# Side-chain replacements in a nanobody designed against Rof

The site on Rof, a transcriptional antiterminator from Oceanospirillales, poses a mixed chemical problem. One helix presents acidic side chains beside aliphatic and aromatic ones, so a binder has to cover a hydrophobic patch while giving the neighboring carboxylates polar partners. All structures and binding effects here are computational predictions, not experimental measurements.

Target sequence: MPDADPFILDCDLHDYLEIACLFHYRVRLILTDQAPVEGVARTTLTESGSREWLRLDIGSEHRDIELHRLKQLEVLTPNARFREVRFR

Starting nanobody, numbered sequentially rather than by an antibody scheme: QVQLVESGGGLVQAGGSLRLSCAASGSSISRYTMGWYRQAPGKQRELVAAIARSGLPAYADSVKGRFTISRDNAKNTVYLQMNSLKPGDTAVYYCNLRNTRVSDEEDYWGQGTQVTVSS

A model of the two together, with the target as the first chain:
């Protein structure tokens, strides 16, 4: 996470991502520097250092989105545990 | 290194209740999302319920309102309270410890406990 980011809303944000991945929620991601991306949450990944990613399945392919680029996640799957998570 | 041992399964009549337990050893569960999966004969293993590190639970639609997942980190144990059981709930139930860097091969799984619901 950027050191200067004042966006500290929810200490369990990772838990929401894990639930979305476990239940394969269809989500729309609102990103800081790109158009929104829509797909099925697949898994989270942590690479060297502390960089974290959300893997999204889009059709037969996937796209890895770094969590620090994530502004908001909207859940499109009906009857999901939550509808929206704000990161920034 | 992590072992998960399920218990509490058995034969029960439709409408009945069972409580499953999953005792973990080799690592504390407090840092992991825990889950219960089930597999009926001839079907794919399916997620039934999960509980995040914070205690946030979520459920498959087929069990919402009937099943409750809980965790007791002090006892290193996860529970699944199953009420209003139906014959369609018959399956082997597996405890799962989710590894956040994981392919399915890196999750830890218990050996399963059989639940049979008679009509």

In the starting model, binder Arg53 and Ser54 engage target Asp15, and binder Thr33 hydrogen-bonds to target Glu18. Binder Leu47, Ala50, Leu56, Ala58 and Arg98 cover target Tyr16, Ile19, Leu22 and Phe23. Every replacement is in the binder, and each variant is compared with the reference, the best design up to that point.

## Val102→Gln

Our calculations indicate that Val102→Gln is neutral toward complex formation. Neither residue makes a lasting target contact from this CDR3 position, which may be why the added polarity matters little.

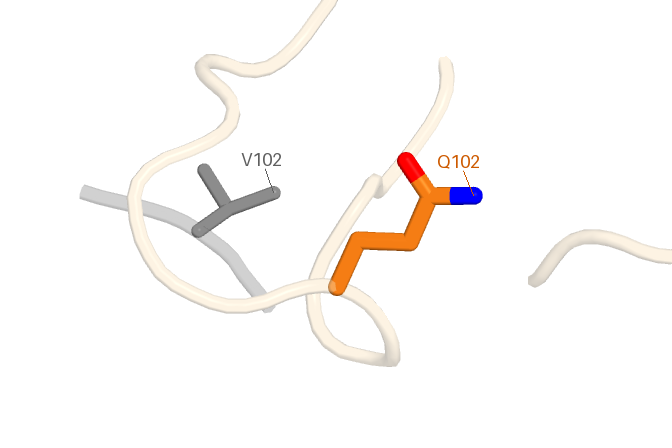
Val102→Gln, with the old side chain gray and the new one orange; target residues, blue in close-ups, are too distant to appear here. In every panel, a dashed line is a polar contact in that particular model; the description keeps to bonds found in a majority of the models.

## Asp104→Gly

The Asp104→Gly variant's predicted affinity is maintained. CDR3 loses a negative charge, but neither aspartate nor glycine engages the target consistently.

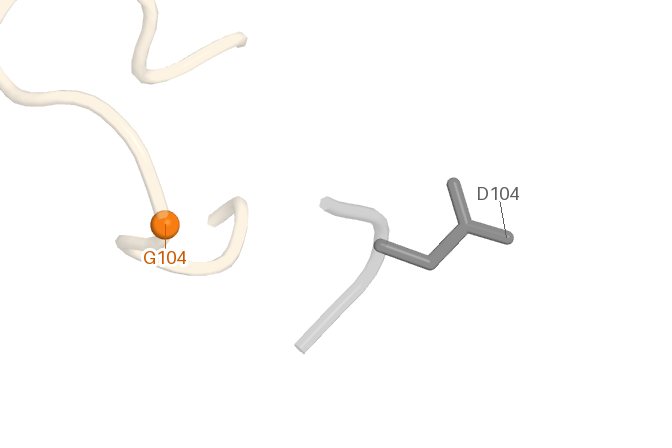
Asp104→Gly, with no target residue near enough to draw.

## Thr33→His

With Thr33→His, the binder is predicted to bind more loosely. This CDR1 threonine rests against target Glu18 and hydrogen-bonds to it. A histidine ring may be too bulky for that role, though the variant's pose is too uncertain to assign contacts.

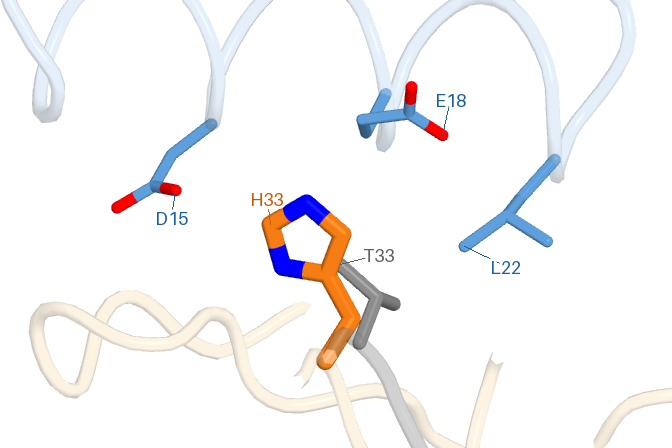
Thr33→His with target Asp15, Glu18 and Leu22.

## Leu56→Tyr

Our calculations indicate that Leu56→Tyr disfavors complex formation. Both side chains reach from CDR2 to target Tyr16 and Arg81. The aromatic ring gains no new partner, but the contacts do not explain the loss.

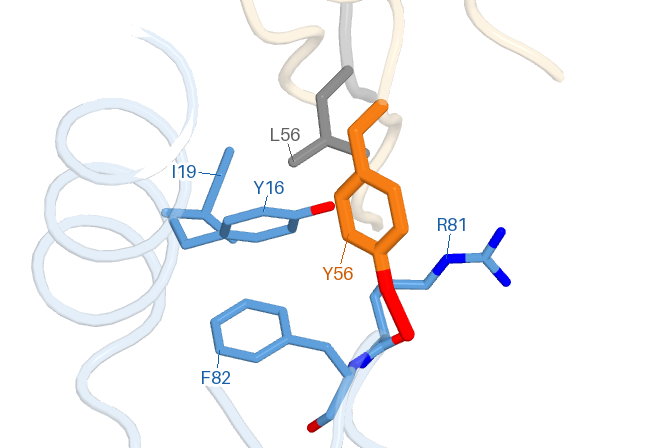
Leu56→Tyr with target Tyr16, Ile19, Arg81 and Phe82.

## Pro57→Ala

The Pro57→Ala variant's predicted affinity increases greatly, and it becomes the reference. Alanine keeps the backbone hydrogen bond that proline makes to target Arg81, while the neighboring binder Leu56 gains packing against target Ile19. Removing the proline ring plausibly frees the CDR2 backbone to settle the leucine onto the hydrophobic side of the helix.

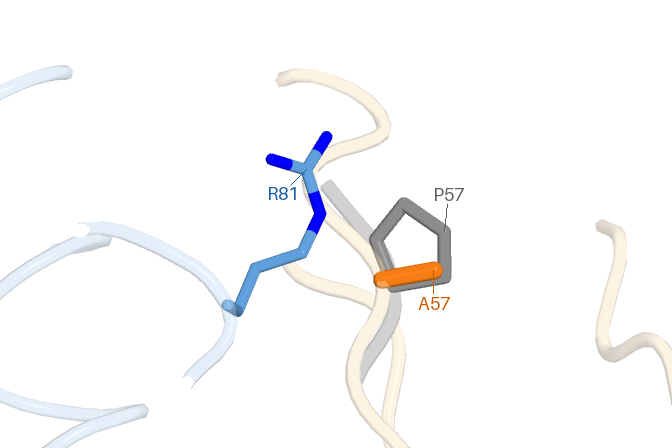
Pro57→Ala with target Arg81.

## Ser103→Val

With Ser103→Val, the binder is expected to bind as before. Serine has no persistent target contact and valine only grazes target Thr46, probably burying little of its nonpolar surface.

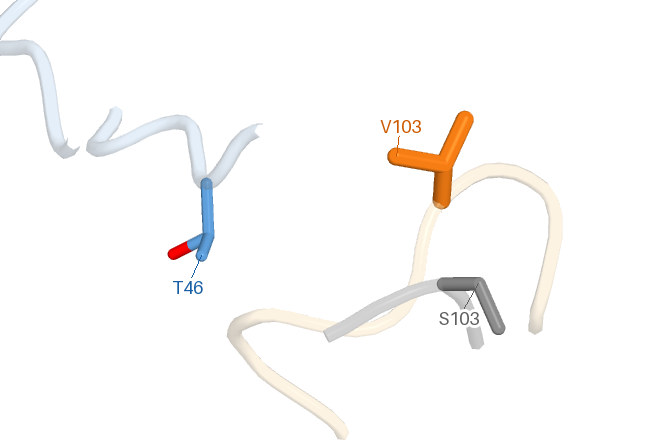
Ser103→Val with target Thr46.

## Arg98→Pro

Our calculations indicate that Arg98→Pro neither favors nor disfavors the complex. In the reference, this CDR3 arginine forms a salt bridge with target Glu18 and lies against target Leu22. Proline keeps only the leucine contact, suggesting that the salt bridge is dispensable in this setting.

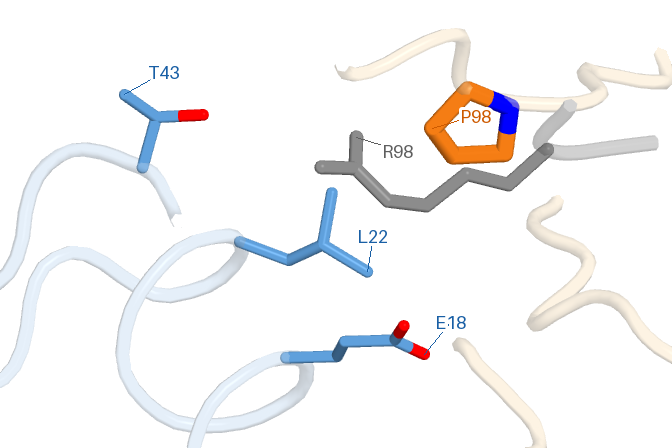
Arg98→Pro with target Glu18, Leu22 and Thr43.

## Arg98→Leu

The Arg98→Leu variant's predicted affinity decreases. Leucine also keeps the contact with target Leu22 and gives up the salt bridge, while binder Thr100 gains packing against target Glu18. Since proline tolerates the same loss, the salt bridge alone cannot explain the result; the two residues may shape the loop differently.

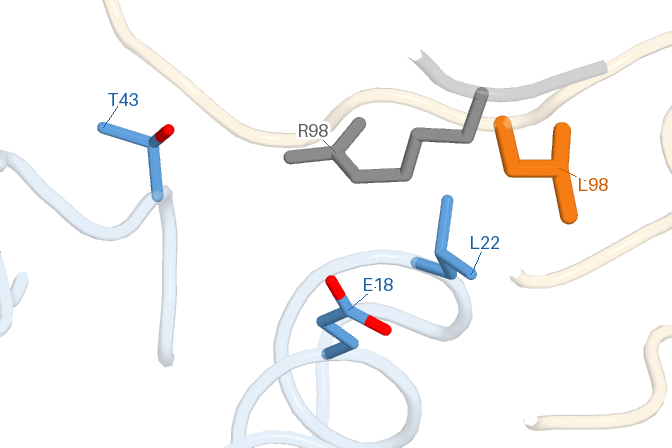
Arg98→Leu with target Glu18, Leu22 and Thr43.

## Tyr59→Met

Once Tyr59→Met is made, modelled binding stays about the same. Either CDR2 side chain only brushes target Phe23. Binder Thr100 gains a hydrogen bond to target Glu18 and binder Ala58 loses its packing against target Ile19, changes that may offset each other.

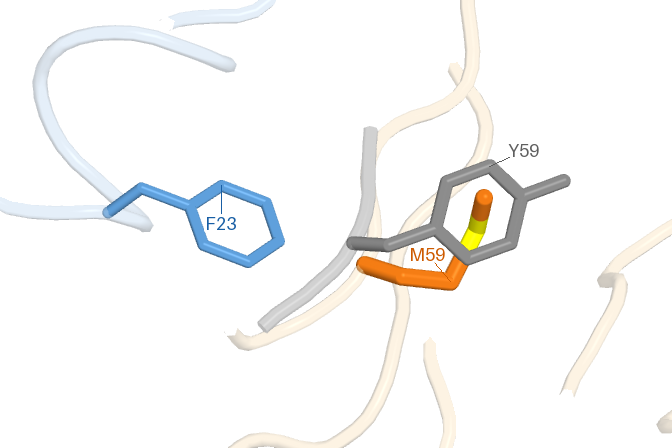
Tyr59→Met with target Phe23.

## Arg53→Lys

In our calculations, Arg53→Lys is neutral toward complex formation. Lysine preserves the salt bridge from CDR2 to target Asp15 and also lies against that residue. Either positive group appears to satisfy the carboxylate.

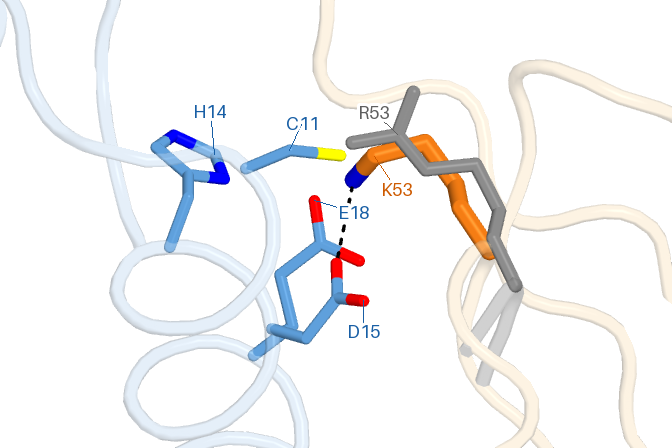
Arg53→Lys with target Cys11, His14, Asp15 and Glu18.

## Thr33→Lys

The Thr33→Lys variant's predicted affinity falls sharply. Lysine contacts target Glu18 and Leu22 but lacks threonine's hydrogen bond to the glutamate. A new salt bridge from binder Arg53 to target Glu18 does not rescue it. Together with the histidine result, this suggests that the position needs a short hydrogen-bond donor, and that a complementary charge is no substitute.

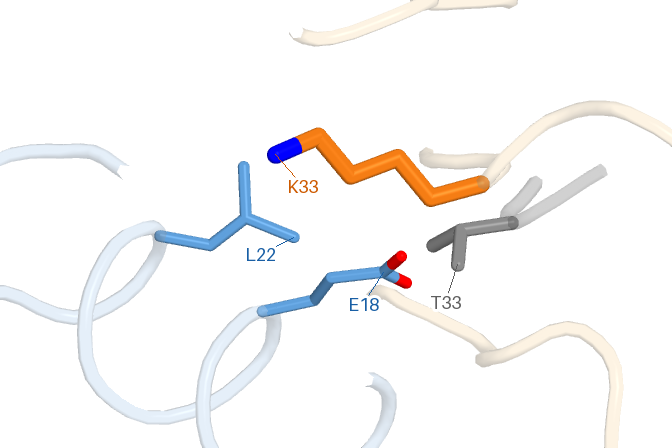
Thr33→Lys with target Glu18 and Leu22.

## Thr100→Lys

With Thr100→Lys, the binder is predicted to hold the target as before. Threonine makes only glancing contact with target Glu18, and lysine with target Thr44, so this CDR3 position seems to contribute little in the current reference.

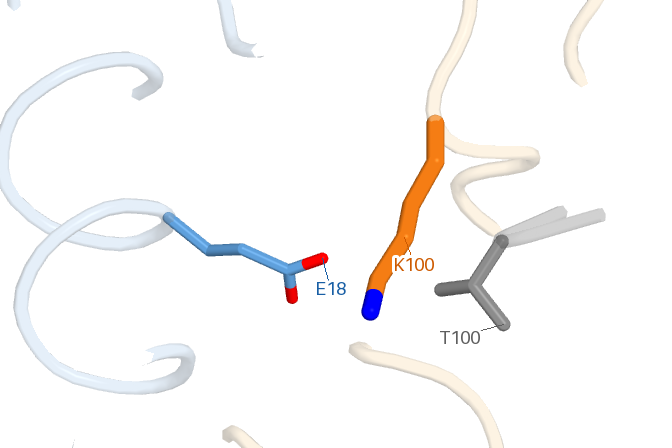
Thr100→Lys with target Glu18.

## Glu105→Pro

Our calculations indicate that Glu105→Pro favors complex formation, and it joins Pro57→Ala in the reference. Glutamate has no stable target partner, whereas proline sits against Thr43 and Leu45 on a target strand. Binder Thr100 now packs against target Glu18 and hydrogen-bonds to both it and target Thr44, although binder Ala50 loses contact with target Phe23.

Proline may help both by supplying nonpolar surface and by stiffening CDR3 in a shape that fits the strand. Removing a negative charge near an acidic site could also contribute.

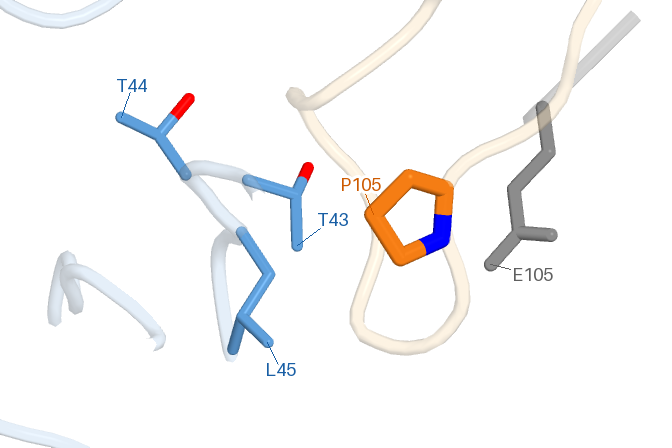
Glu105→Pro with target Thr43, Thr44 and Leu45.

## Thr100→Ile

The Thr100→Ile variant's computed affinity decreases. In the new reference, threonine hydrogen-bonds to target Glu18 and Thr44, and its backbone pairs with that of target Thr46. Isoleucine, similarly branched but lacking a hydroxyl, merely skims this region. Binder Arg98, Ser103 and Pro105 also lose contacts with target Thr43, Thr46 and Leu45, respectively. The position tolerates lysine before Pro105 is present, but now appears to anchor the loop.

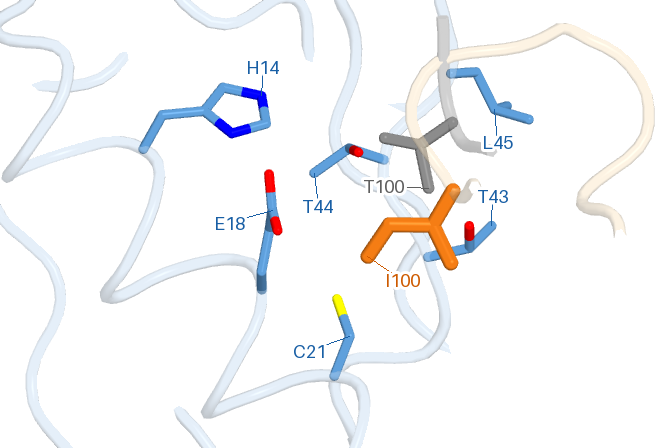
Thr100→Ile with target residues including Glu18, Thr43, Thr44 and Leu45.

## Arg98→Lys

With Arg98→Lys, the binder is expected to bind more loosely. Arginine now hydrogen-bonds to target Thr43, whereas lysine rests on target Leu22. Binder Ala50 regains target Phe23, but binder Thr100 loses its hold on target Thr44 and its backbone pairing with target Thr46. Since the charge is conserved, arginine's reach or hydrogen-bonding geometry probably matters in this loop arrangement.

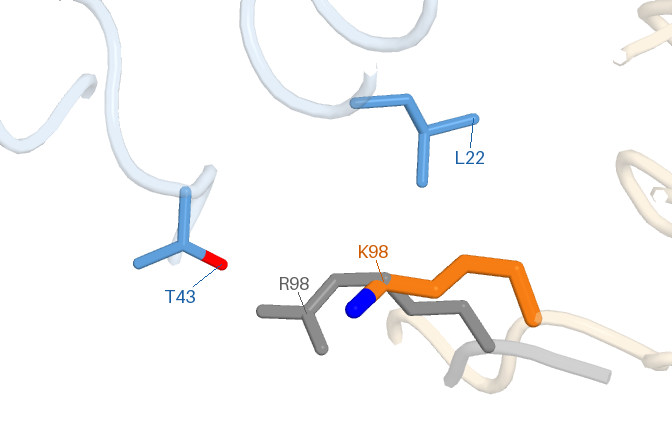
Arg98→Lys with target Leu22 and Thr43.

## Val102→Tyr

Our calculations indicate that Val102→Tyr disfavors the complex. Valine's backbone now pairs with that of target Thr46, and tyrosine trades this bond for packing against target Leu45, Thr46, Glu47 and Trp53. Binder Arg98 shifts from target Thr43 to Leu22, binder Thr100 lets go of target Glu18, and binder Ala50 regains target Phe23. Accommodating the large ring seems to cost more in polar contacts than the packing returns.

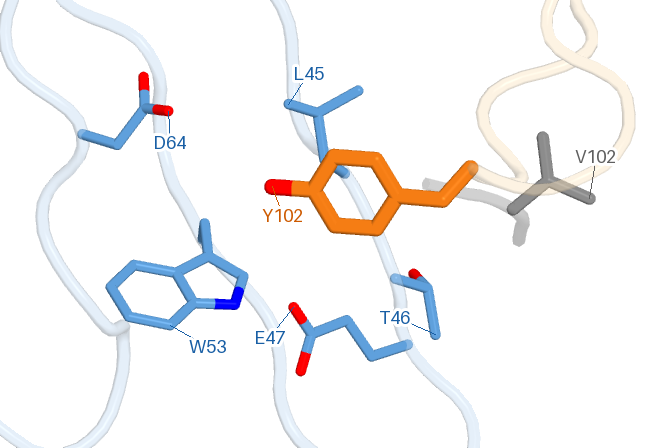
Val102→Tyr with target Leu45, Thr46, Glu47, Trp53 and Asp64.

## Tyr59→Gly

The Tyr59→Gly variant's predicted affinity is essentially unchanged. Contact with target Phe23 stays marginal, while binder Arg53 gains packing against target Cys11 and binder Ala58 loses it against target Ile19. As with methionine, the aromatic ring appears unnecessary for the interface.

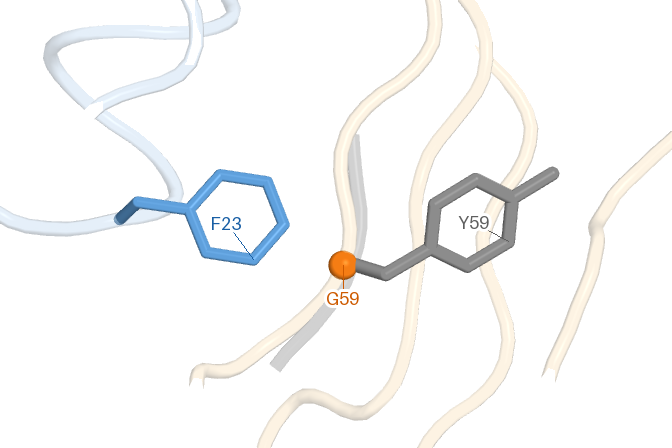
Tyr59→Gly with target Phe23.

## Thr100→Pro

Once Thr100→Pro is made, modelled binding weakens. Proline has neither a hydroxyl nor a backbone NH, and threonine's hydrogen bonds give way to faint contact with target Glu18 and Thr44. Binder Val102 and Ser103 lose their backbone pairing with target Thr46, and binder Arg98 its bond to target Thr43, though binder Ala50 regains target Phe23. As with isoleucine, losing this threonine appears to loosen CDR3 from the strand.

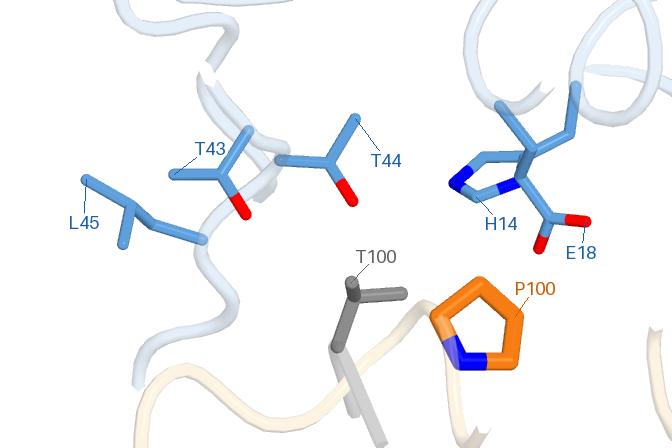
Thr100→Pro with target His14, Glu18, Thr43, Thr44 and Leu45.

## Pro57→Ala with Glu105→Pro

The best design overall carries only Pro57→Ala and Glu105→Pro. It is predicted to bind far better than the starting nanobody, and its interface is modelled with confidence.

Final sequence: QVQLVESGGGLVQAGGSLRLSCAASGSSISRYTMGWYRQAPGKQRELVAAIARSGLAAYADSVKGRFTISRDNAKNTVYLQMNSLKPGDTAVYYCNLRNTRVSDPEDYWGQGTQVTVSS

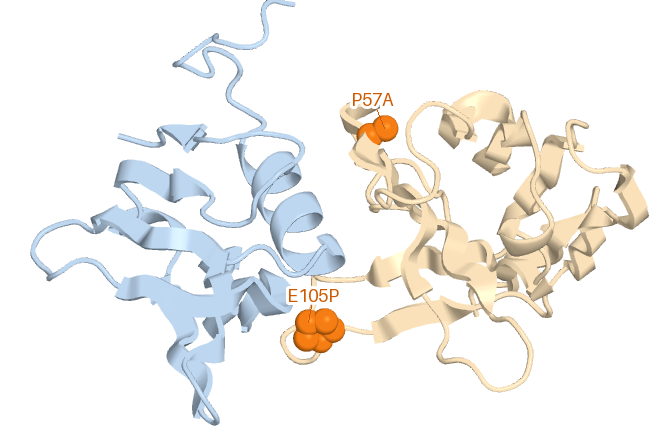
The final complex, with the target pale blue, the binder pale orange and the replaced side chains, Ala57 and Pro105, as orange spheres.

## What Rof wants from a binder

At the helix, the predictions favor well-placed partners for the acids. Target Glu18 takes the short hydroxyl side chains of binder Thr33 and Thr100, while target Asp15 takes binder Ser54 and either arginine or lysine at position 53. The aliphatic binder residues Leu47, Leu56 and Ala58 cover the hydrophobic patch, with alanine preferred over proline at 57.

At the strand, they favor binder Pro105 against target Thr43 and Leu45, binder Arg98 bonded to target Thr43, and the backbones of binder Thr100, Val102 and Ser103 paired with target Thr46.

The predictions argue against histidine or lysine at binder position 33, tyrosine at 56 and leucine at 98. Once CDR3 lies along the strand, they also disfavor lysine at 98, isoleucine or proline at 100 and tyrosine at 102, each of which disrupts the loop's hydrogen bonds to the target.